A binder for this site has to cover exposed aromatic and aliphatic side chains while accommodating the charged residues and loop backbone around them. The target is a bacterial type I restriction enzyme R protein N-terminal domain-containing protein, and the starting design is a helical minibinder of 78 residues. Nothing here is measured experimentally: all structures and binding effects are computational predictions.

Target sequence: MKYNHEKDMYSDVCKWLHQILESRFRDSKIEVHNLSEIHLARFISRQKIENLPPEWITWDIKVDVVGFVLRVNKPTLLAFVECKNSQLTLAHLSQILGYSRIVLPFLSFLLSPLGLSSSLSSLLQEYRRTDILEYYWEKGMIPRKIIVSKWNVESCNIDRNNIIGGSSL

Starting binder sequence: KKLSVDELENILEGRVNGKLSKKDFDKKLSGFSKSQRKEAKKIVKFGRKLKKKYGKKELKKKYSNPYIDNLQIWKIIN

Backbone model:
Amino acid sequence: MKYNHEKDMYSDVCKWLHQILESRFRDSKIEVHNLSEIHLARFISRQKIENLPPEWITWDIKVDVVGFVLRVNKPTLLAFVECKNSQLTLAHLSQILGYSRIVLPFLSFLLSPLGLSSSLSSLLQEYRRTDILEYYWEKGMIPRKIIVSKWNVESCNIDRNNIIGGSSL
Amino acid sequence: KKLSVDELENILEGRVNGKLSKKDFDKKLSGFSKSQRKEAKKIVKFGRKLKKKYGKKELKKKYSNPYIDNLQIWKIIN
């Protein structure tokens, strides 16, 4: 199924992301926000979020849902989610890839309750081009990849059986 | 023994920085599988390489050069 309005998806995804981050980070403050209508840099400036790379002032991008793992005397970690109330396309992937290459969040998701378009599904699964999901790689580290998944509206969770790219959750 | 991402990160940092002995490090990870312990040791080895490289640049841009990859820690925990 899908949402009547995409903003209703943002609310559910915010709750989901907050829960998964909070369950894994005991000594950190977790904040998750719908930033679909606010530039990331402006939000960071208004909230005075610290421990970010100095280039954060250049992040004039809008990401639907952003998670912040706020830590004492350690780098702030970010998680991105782009939400679509339509089948996921290569254009949608290209958008979040660009954002993720700029900001280097430790997690980045591309979600839709309608799943992947046939073209995107074929490219990633039939032709096995999951390499295009990589947005950060350094020798000795595992690549950071966009996690592409169907969003289950009823359970308010990703569809664990249909995750493409990224790590298990 | 169930560790959070934060807790494992602190253990790995202690090992990278020499503040945690190999013996105490191995003890703190005793609840992990052999595979998980092997991955943790790889992170420590790589973190030591990054720490050496980071310090040689003589400039502190700590916001852009983490010693330990939180995605790898995330995968060990999950």
């Amino acid at each position: 199924m899908k949402y009547n309005h995409e903003k209703d998806m943002y609310s559910d995804v915010c709750k989901w992301l907050h829960q998964i981050l909070e369950s894994r980070f005991r000594d950190s403050k977790i904040e998750v926000h719908n930033l679909s209508e606010i530039h990331l840099a402006r939000f960071i400036s208004r909230q005075k979020i610290e421990n970010l790379p100095p280039e954060w002032i250049t992040w004039d991008i809008k990401v639907d849902v952003v998670g912040f793992v706020l830590r004492v005397n350690k780098p702030t970690l970010l998680a991105f989610v782009e939400c679509k109330n339509s089948q996921l396309t290569l254009a949608h992937l290209s958008q979040i890839l660009g954002y993720s290459r700029i900001v280097l969040p430790f997690l980045s998701f591309l979600l839709s309750p309608l799943g992947l378009s046939s073209s995107l599904s074929s490219l990633l699964q039939e032709y096995r081009r999951t390499d295009i999901l990589e947005y950060y790689w350094e020798k000795g580290m595992i690549p950071r990849k966009i996690i592409v998944s169907k969003w289950n509206v009823e359970s308010c969770n990703i569809d664990r059986n249909n995750i493409i790219g990224g790590s298990s959750l | 023994k169930k560790l959070s991402v934060d807790e494992l990160e602190n253990i790995l940092e202690g090992r990278v920085n020499g503040k945690l002995s190999k013996k105490d490090f191995d003890k703190k990870l005793s609840g992990f599988s052999k595979s998980q312990r092997k991955e943790a040791k790889k992170i420590v080895k790589f973190g030591r390489k990054l720490k050496k490289k980071y310090g040689k640049k003589e400039l502190k841009k700590k916001y852009s050069n983490p010693y330990i990859d939180n995605l790898q820690i995330w995968k060990i925990i999950n």

Initially, binder helix 1 runs along target residues R24 to S28 and pairs acidic side chains with target R26, R71 and K74. Helix 5 places binder W74 against target L21, F25, F106 and L107, while binder F46 in helix 3 lies on the target loop around M141. Each mutant is made from, and compared with, the best design so far, called the reference. All mutations are in the binder.

Applied to this binder, N70V is predicted to be beneficial for binding the target. In helix 5, N70 touches only target L77, whereas valine reaches both L77 and F106. Replacing a polar amide with a compact hydrocarbon probably suits these nonpolar neighbors, even though binder F46 loses contact with target M141. This mutant becomes the reference.

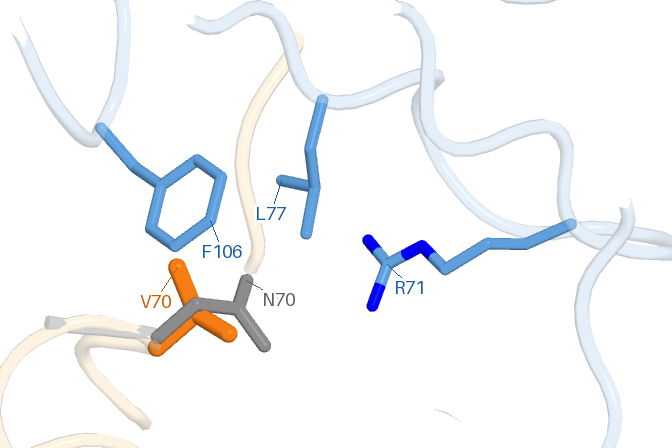
N70V near target R71, L77 and F106, with the old side chain in gray, the new one in orange and target residues in blue. Throughout, dashed lines are the polar contacts of just the one model drawn; the text follows the consensus of the predictions, so the two can differ.

E9F/E13L is computed to be strongly unfavorable for binding. In the reference, these helix 1 glutamates form salt bridges, E9 with target R71 and E13 with target K74. The mutant cannot be placed reliably on the target, so its contacts are unknown. Losing the charge pairing is a plausible cause, and both glutamates are retained.

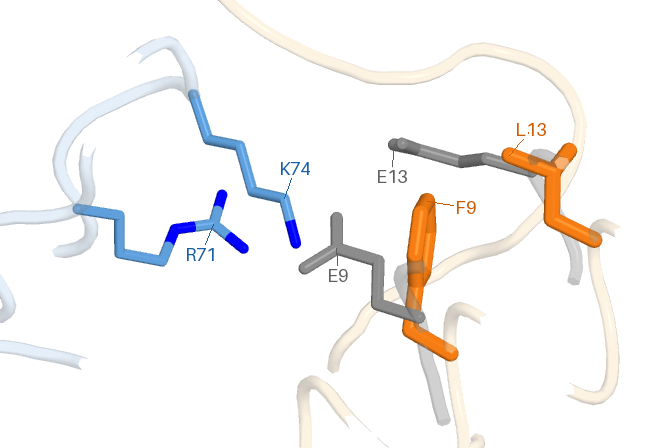
E9F/E13L with target R71 and K74.

The modelled interaction of the K2P/E7A/Y63R variant keeps roughly the strength of the reference. Proline preserves the backbone hydrogen bond from binder position 2 to target R26, but alanine gives up the E7 salt bridge to that arginine. In helix 4, position 63 moves from target L52 and P53 to M141, and binder V70 gains contact with target F25. Gains and losses may cancel, and the reference is unchanged.

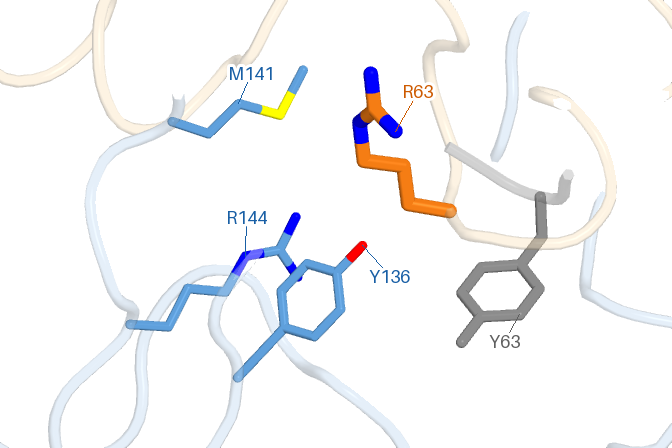
Y63R near target Y136, M141 and R144, with the old binder laid onto the new pose.

If the binder takes on L71S, its engagement with the target is expected to be enhanced. In helix 5, L71 rests against target R144. Serine keeps that contact, touches target F106 and forms a hydrogen bond to its backbone, while binder K75 gains a hydrogen bond to the backbone of target P143. A small polar side chain appears to fit this partly polar spot better than leucine. L71S is carried forward.

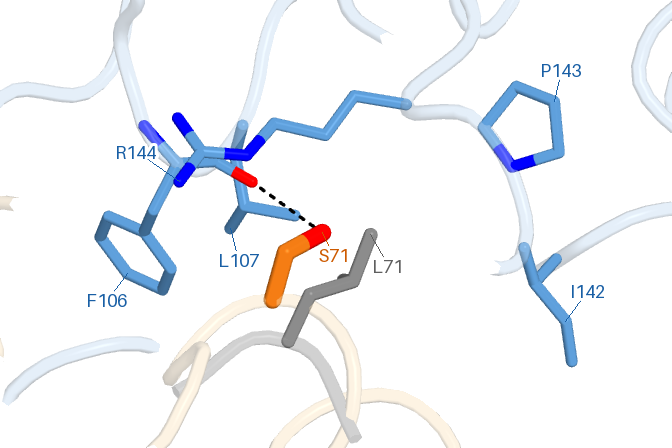
L71S among target F106, L107, I142, P143 and R144.

Should E13Y/S71D be adopted, the target is predicted to be held far more weakly. Tyrosine removes the charge that pairs binder position 13 with target K74, and aspartate replaces the hydroxyl that bonds to the backbone of target F106. No dependable bound structure emerges. Burying a carboxylate could be costly even near target R144, but either mutation may be responsible, and neither is kept.

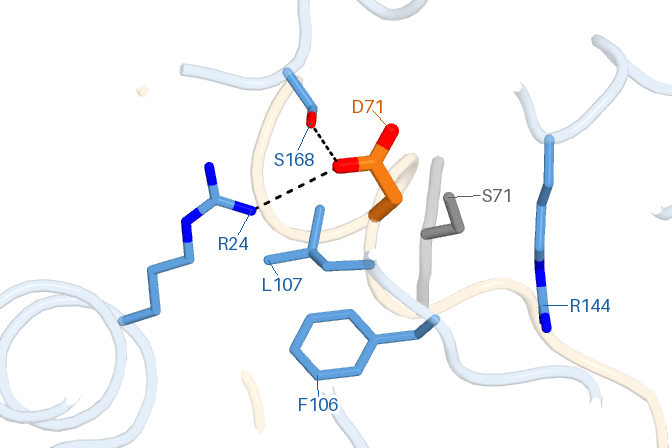
S71D with target R24, F106, L107, R144 and S168.

D6S/I77L gives a worse binder by prediction. In helix 1, D6 lies against target F25 and D27 and forms hydrogen bonds to S28 and the backbone of R26 and D27. Serine bonds only to D27. The new leucine in helix 5 gains packing and a backbone hydrogen bond with target R24, yet the pair is rejected. The aspartate network is probably worth more than relief from the like charge of target D27.

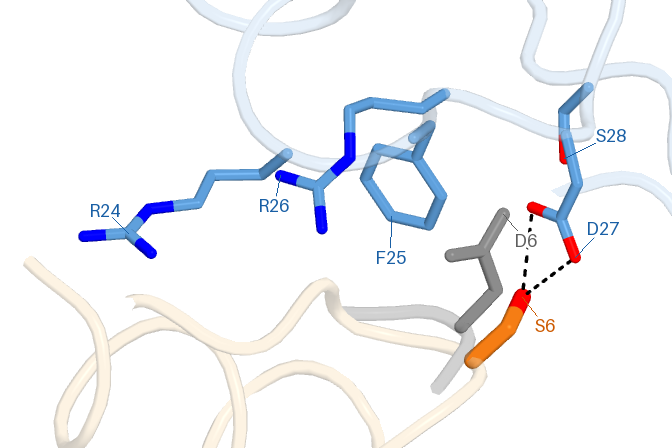
D6S beside target R24, F25, R26, D27 and S28.

In this binder, V5F/E7Q/K62R is predicted to be detrimental to binding. Phenylalanine keeps the backbone hydrogen bond of V5 to target R24, but shifts its packing from R24 and F25 to F25 and L77. Glutamine reduces the salt bridge with target R26 to a hydrogen bond, and arginine in helix 4 loses the K62 salt bridge to target E138. Binder D6 gains a salt bridge to target R71 but releases the loop backbone, suggesting that the bulky ring displaces helix 1. The reference stands.

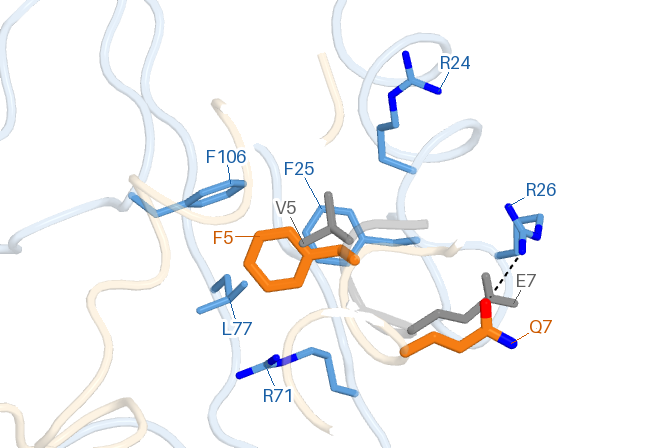
V5F/E7Q with target R24, F25, R26, R71, L77 and F106.

V5I/Y63F/S71A is unfavorable for binding in the calculations. Isoleucine keeps the contacts of V5, and phenylalanine lies against target Y136 and E138 as Y63 does. Alanine still touches target F106 and R144 but has no hydroxyl for hydrogen bonding, and binder W74 loses contact with target F25. Either loss could contribute, and the mutations are discarded.

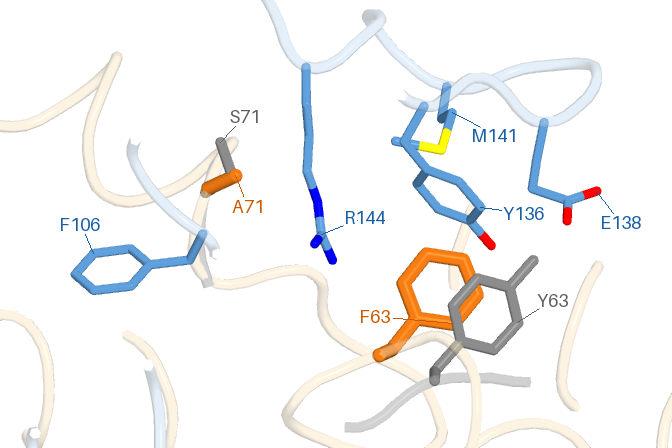
Y63F/S71A with target F106, Y136, E138, M141 and R144.

The interaction made by the F46Y/S64A/N65H variant gains predicted strength over the reference. F46 contacts target G140 and M141, whereas tyrosine keeps M141 and reaches E138, with which it forms a hydrogen bond. The new loop residues A64 and H65 only graze the target. Binder S71 switches its hydrogen bond from target F106 to R144, and binder V70 gains target F25. The tyrosine hydroxyl is a plausible contributor, although its effect is not isolated. All three mutations enter the reference.

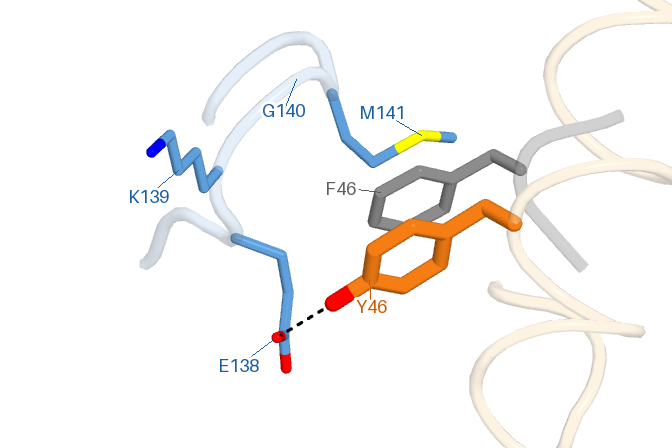
F46Y beside target E138, K139, G140 and M141.

With I43L/K60E, engagement with the target will likely be enhanced, according to the calculations. Position 43 in helix 3 only brushes target M141 with either side chain. In helix 4, K60 has no persistent partner, while glutamate rests on target P75. Binder H65 also gains a hydrogen bond to target E138, and binder E9 packs against target K74. The charge reversal may suit the basic target surface near P75, but the direct contacts explain little. Both mutations are carried forward.

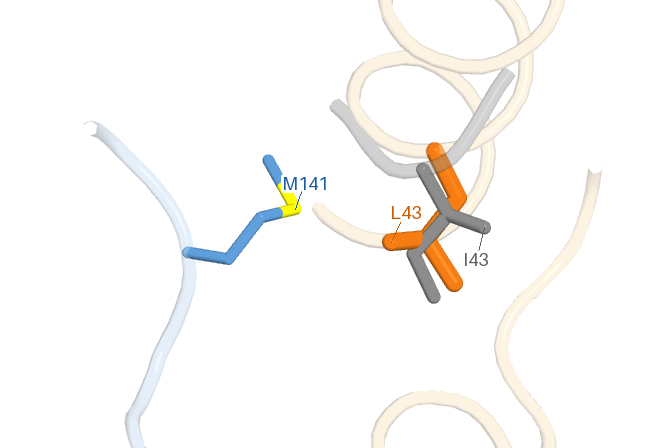
I43L near target M141.

Should Q72D be adopted, the target is expected to be held more weakly. From helix 5, Q72 lies against target M141 and forms a hydrogen bond to the backbone of I142. The shorter aspartate hardly reaches either residue, and binder Y46 and H65 both lose their hydrogen bonds to target E138. The length and neutral amide of glutamine thus appear to help seat this whole target loop, and Q72 is retained.

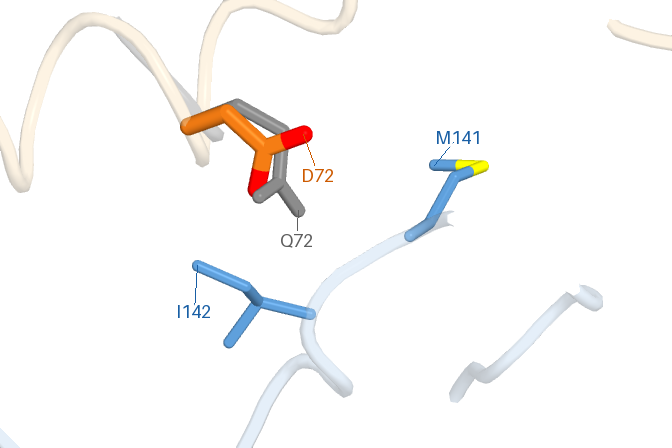
Q72D with target M141 and I142.

D6E/Y46K/D69I yields a much worse binder by prediction. Glutamate reproduces the contacts of D6. Lysine keeps target M141 but trades the Y46 hydrogen bond to target E138 for one to the backbone of K139. In the loop before helix 5, isoleucine removes the D69 salt bridge to target R144, and binder H65 also releases target E138. The contacts point to positions 46 and 69 more than to position 6, and the mutant is set aside.

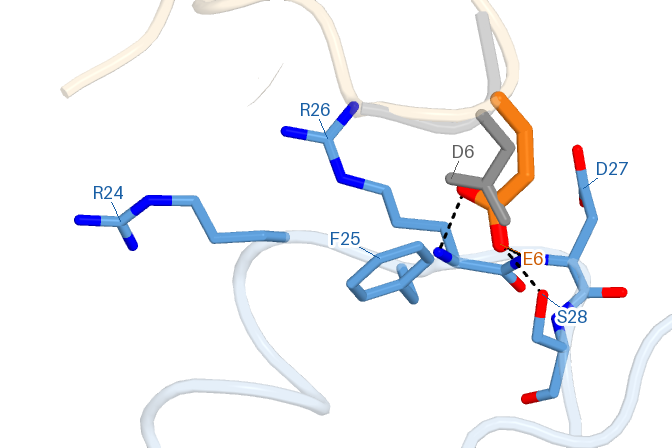
D6E beside target R24, F25, R26, D27 and S28.

Applied to the reference, E7L/E9D/E13R is predicted to be severely detrimental to binding. Leucine abandons the salt bridge to target R26. Aspartate keeps the E9 salt bridges to target R71 and K74, though not the packing on K74. Arginine puts a positive charge beside that same lysine, where E13 supplies a negative one. Poorer charge complementarity along helix 1 is the likely explanation, and the reference is unchanged.

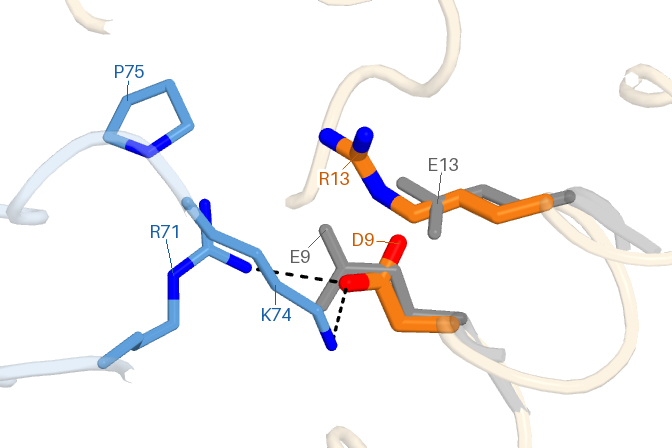
E9D/E13R with target R71, K74 and P75.

Y63S/V70A/K75D is computed to be highly unfavorable for binding. Serine loses the contact of Y63 with target E138, and alanine keeps target L77 and F106 but no longer reaches F25. In helix 5, aspartate exchanges the hold of K75 on target I142 and the P143 backbone for a hydrogen bond to target S167. Every side chain is shortened, so reduced packing may account for the result. None of the mutations is kept.

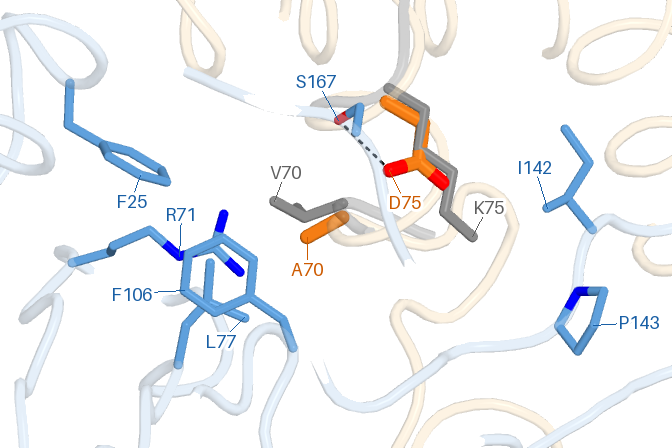
V70A/K75D with target F25, R71, L77, F106, I142, P143 and S167.

The modelled interaction of the Y63M/V70L/S71H variant loses much strength against the reference. Methionine leaves target E138 for N51. Leucine keeps target L77 but contacts R71 in place of F25 and F106. Histidine forms a hydrogen bond to the backbone of target F106, while losing the serine's packing on that residue and its hydrogen bond to R144. Larger side chains at binder positions 70 and 71 may prevent helix 5 from seating closely, and the mutant is rejected.

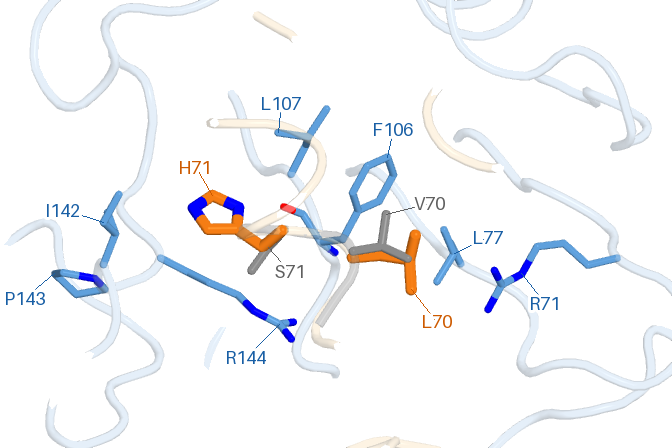
V70L/S71H with target R71, L77, F106, L107, I142, P143 and R144.

The best design overall carries I43L/F46Y/K60E/S64A/N65H/N70V/L71S. It is predicted to bind far better than the starting design, and its interface is modelled with confidence.

Final binder sequence: KKLSVDELENILEGRVNGKLSKKDFDKKLSGFSKSQRKEAKKLVKYGRKLKKKYGKKELEKKYAHPYIDVSQIWKIIN

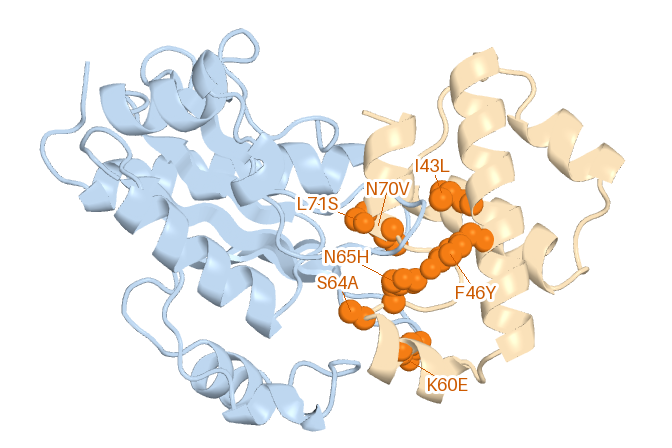
The final complex, with the target in pale blue, the binder in pale orange and side chains that differ from the start as orange spheres.

Against this target, the predictions favor a closely fitted helix 5. Binder W74, which is never varied, covers target L21, F25, F106 and L107. Next to it, a compact nonpolar valine at binder position 70 and a small polar serine at 71 are preferred, and a neutral glutamine at 72 is favored over aspartate against target M141 and I142. Each of these three preferences rests on a single mutation.

The evidence at the rim comes from combined mutations and is less specific. It favors a helix 1 with valine at position 5, an acid at 6 to engage the target R26 to S28 loop, and glutamates at 9 and 13 facing target R71 and K74, whereas binder E7 can be lost in at least one context. Elsewhere, the preferred design sets binder Y46 and H65 against target E138, E60 against target P75, D69 against target R144 and K75 along target I142 and P143. The predictions argue against stripping or reversing the acidic charges at binder positions 9 and 13, adding bulk at 5, 70 or 71, and placing aspartate at 71, 72 or 75.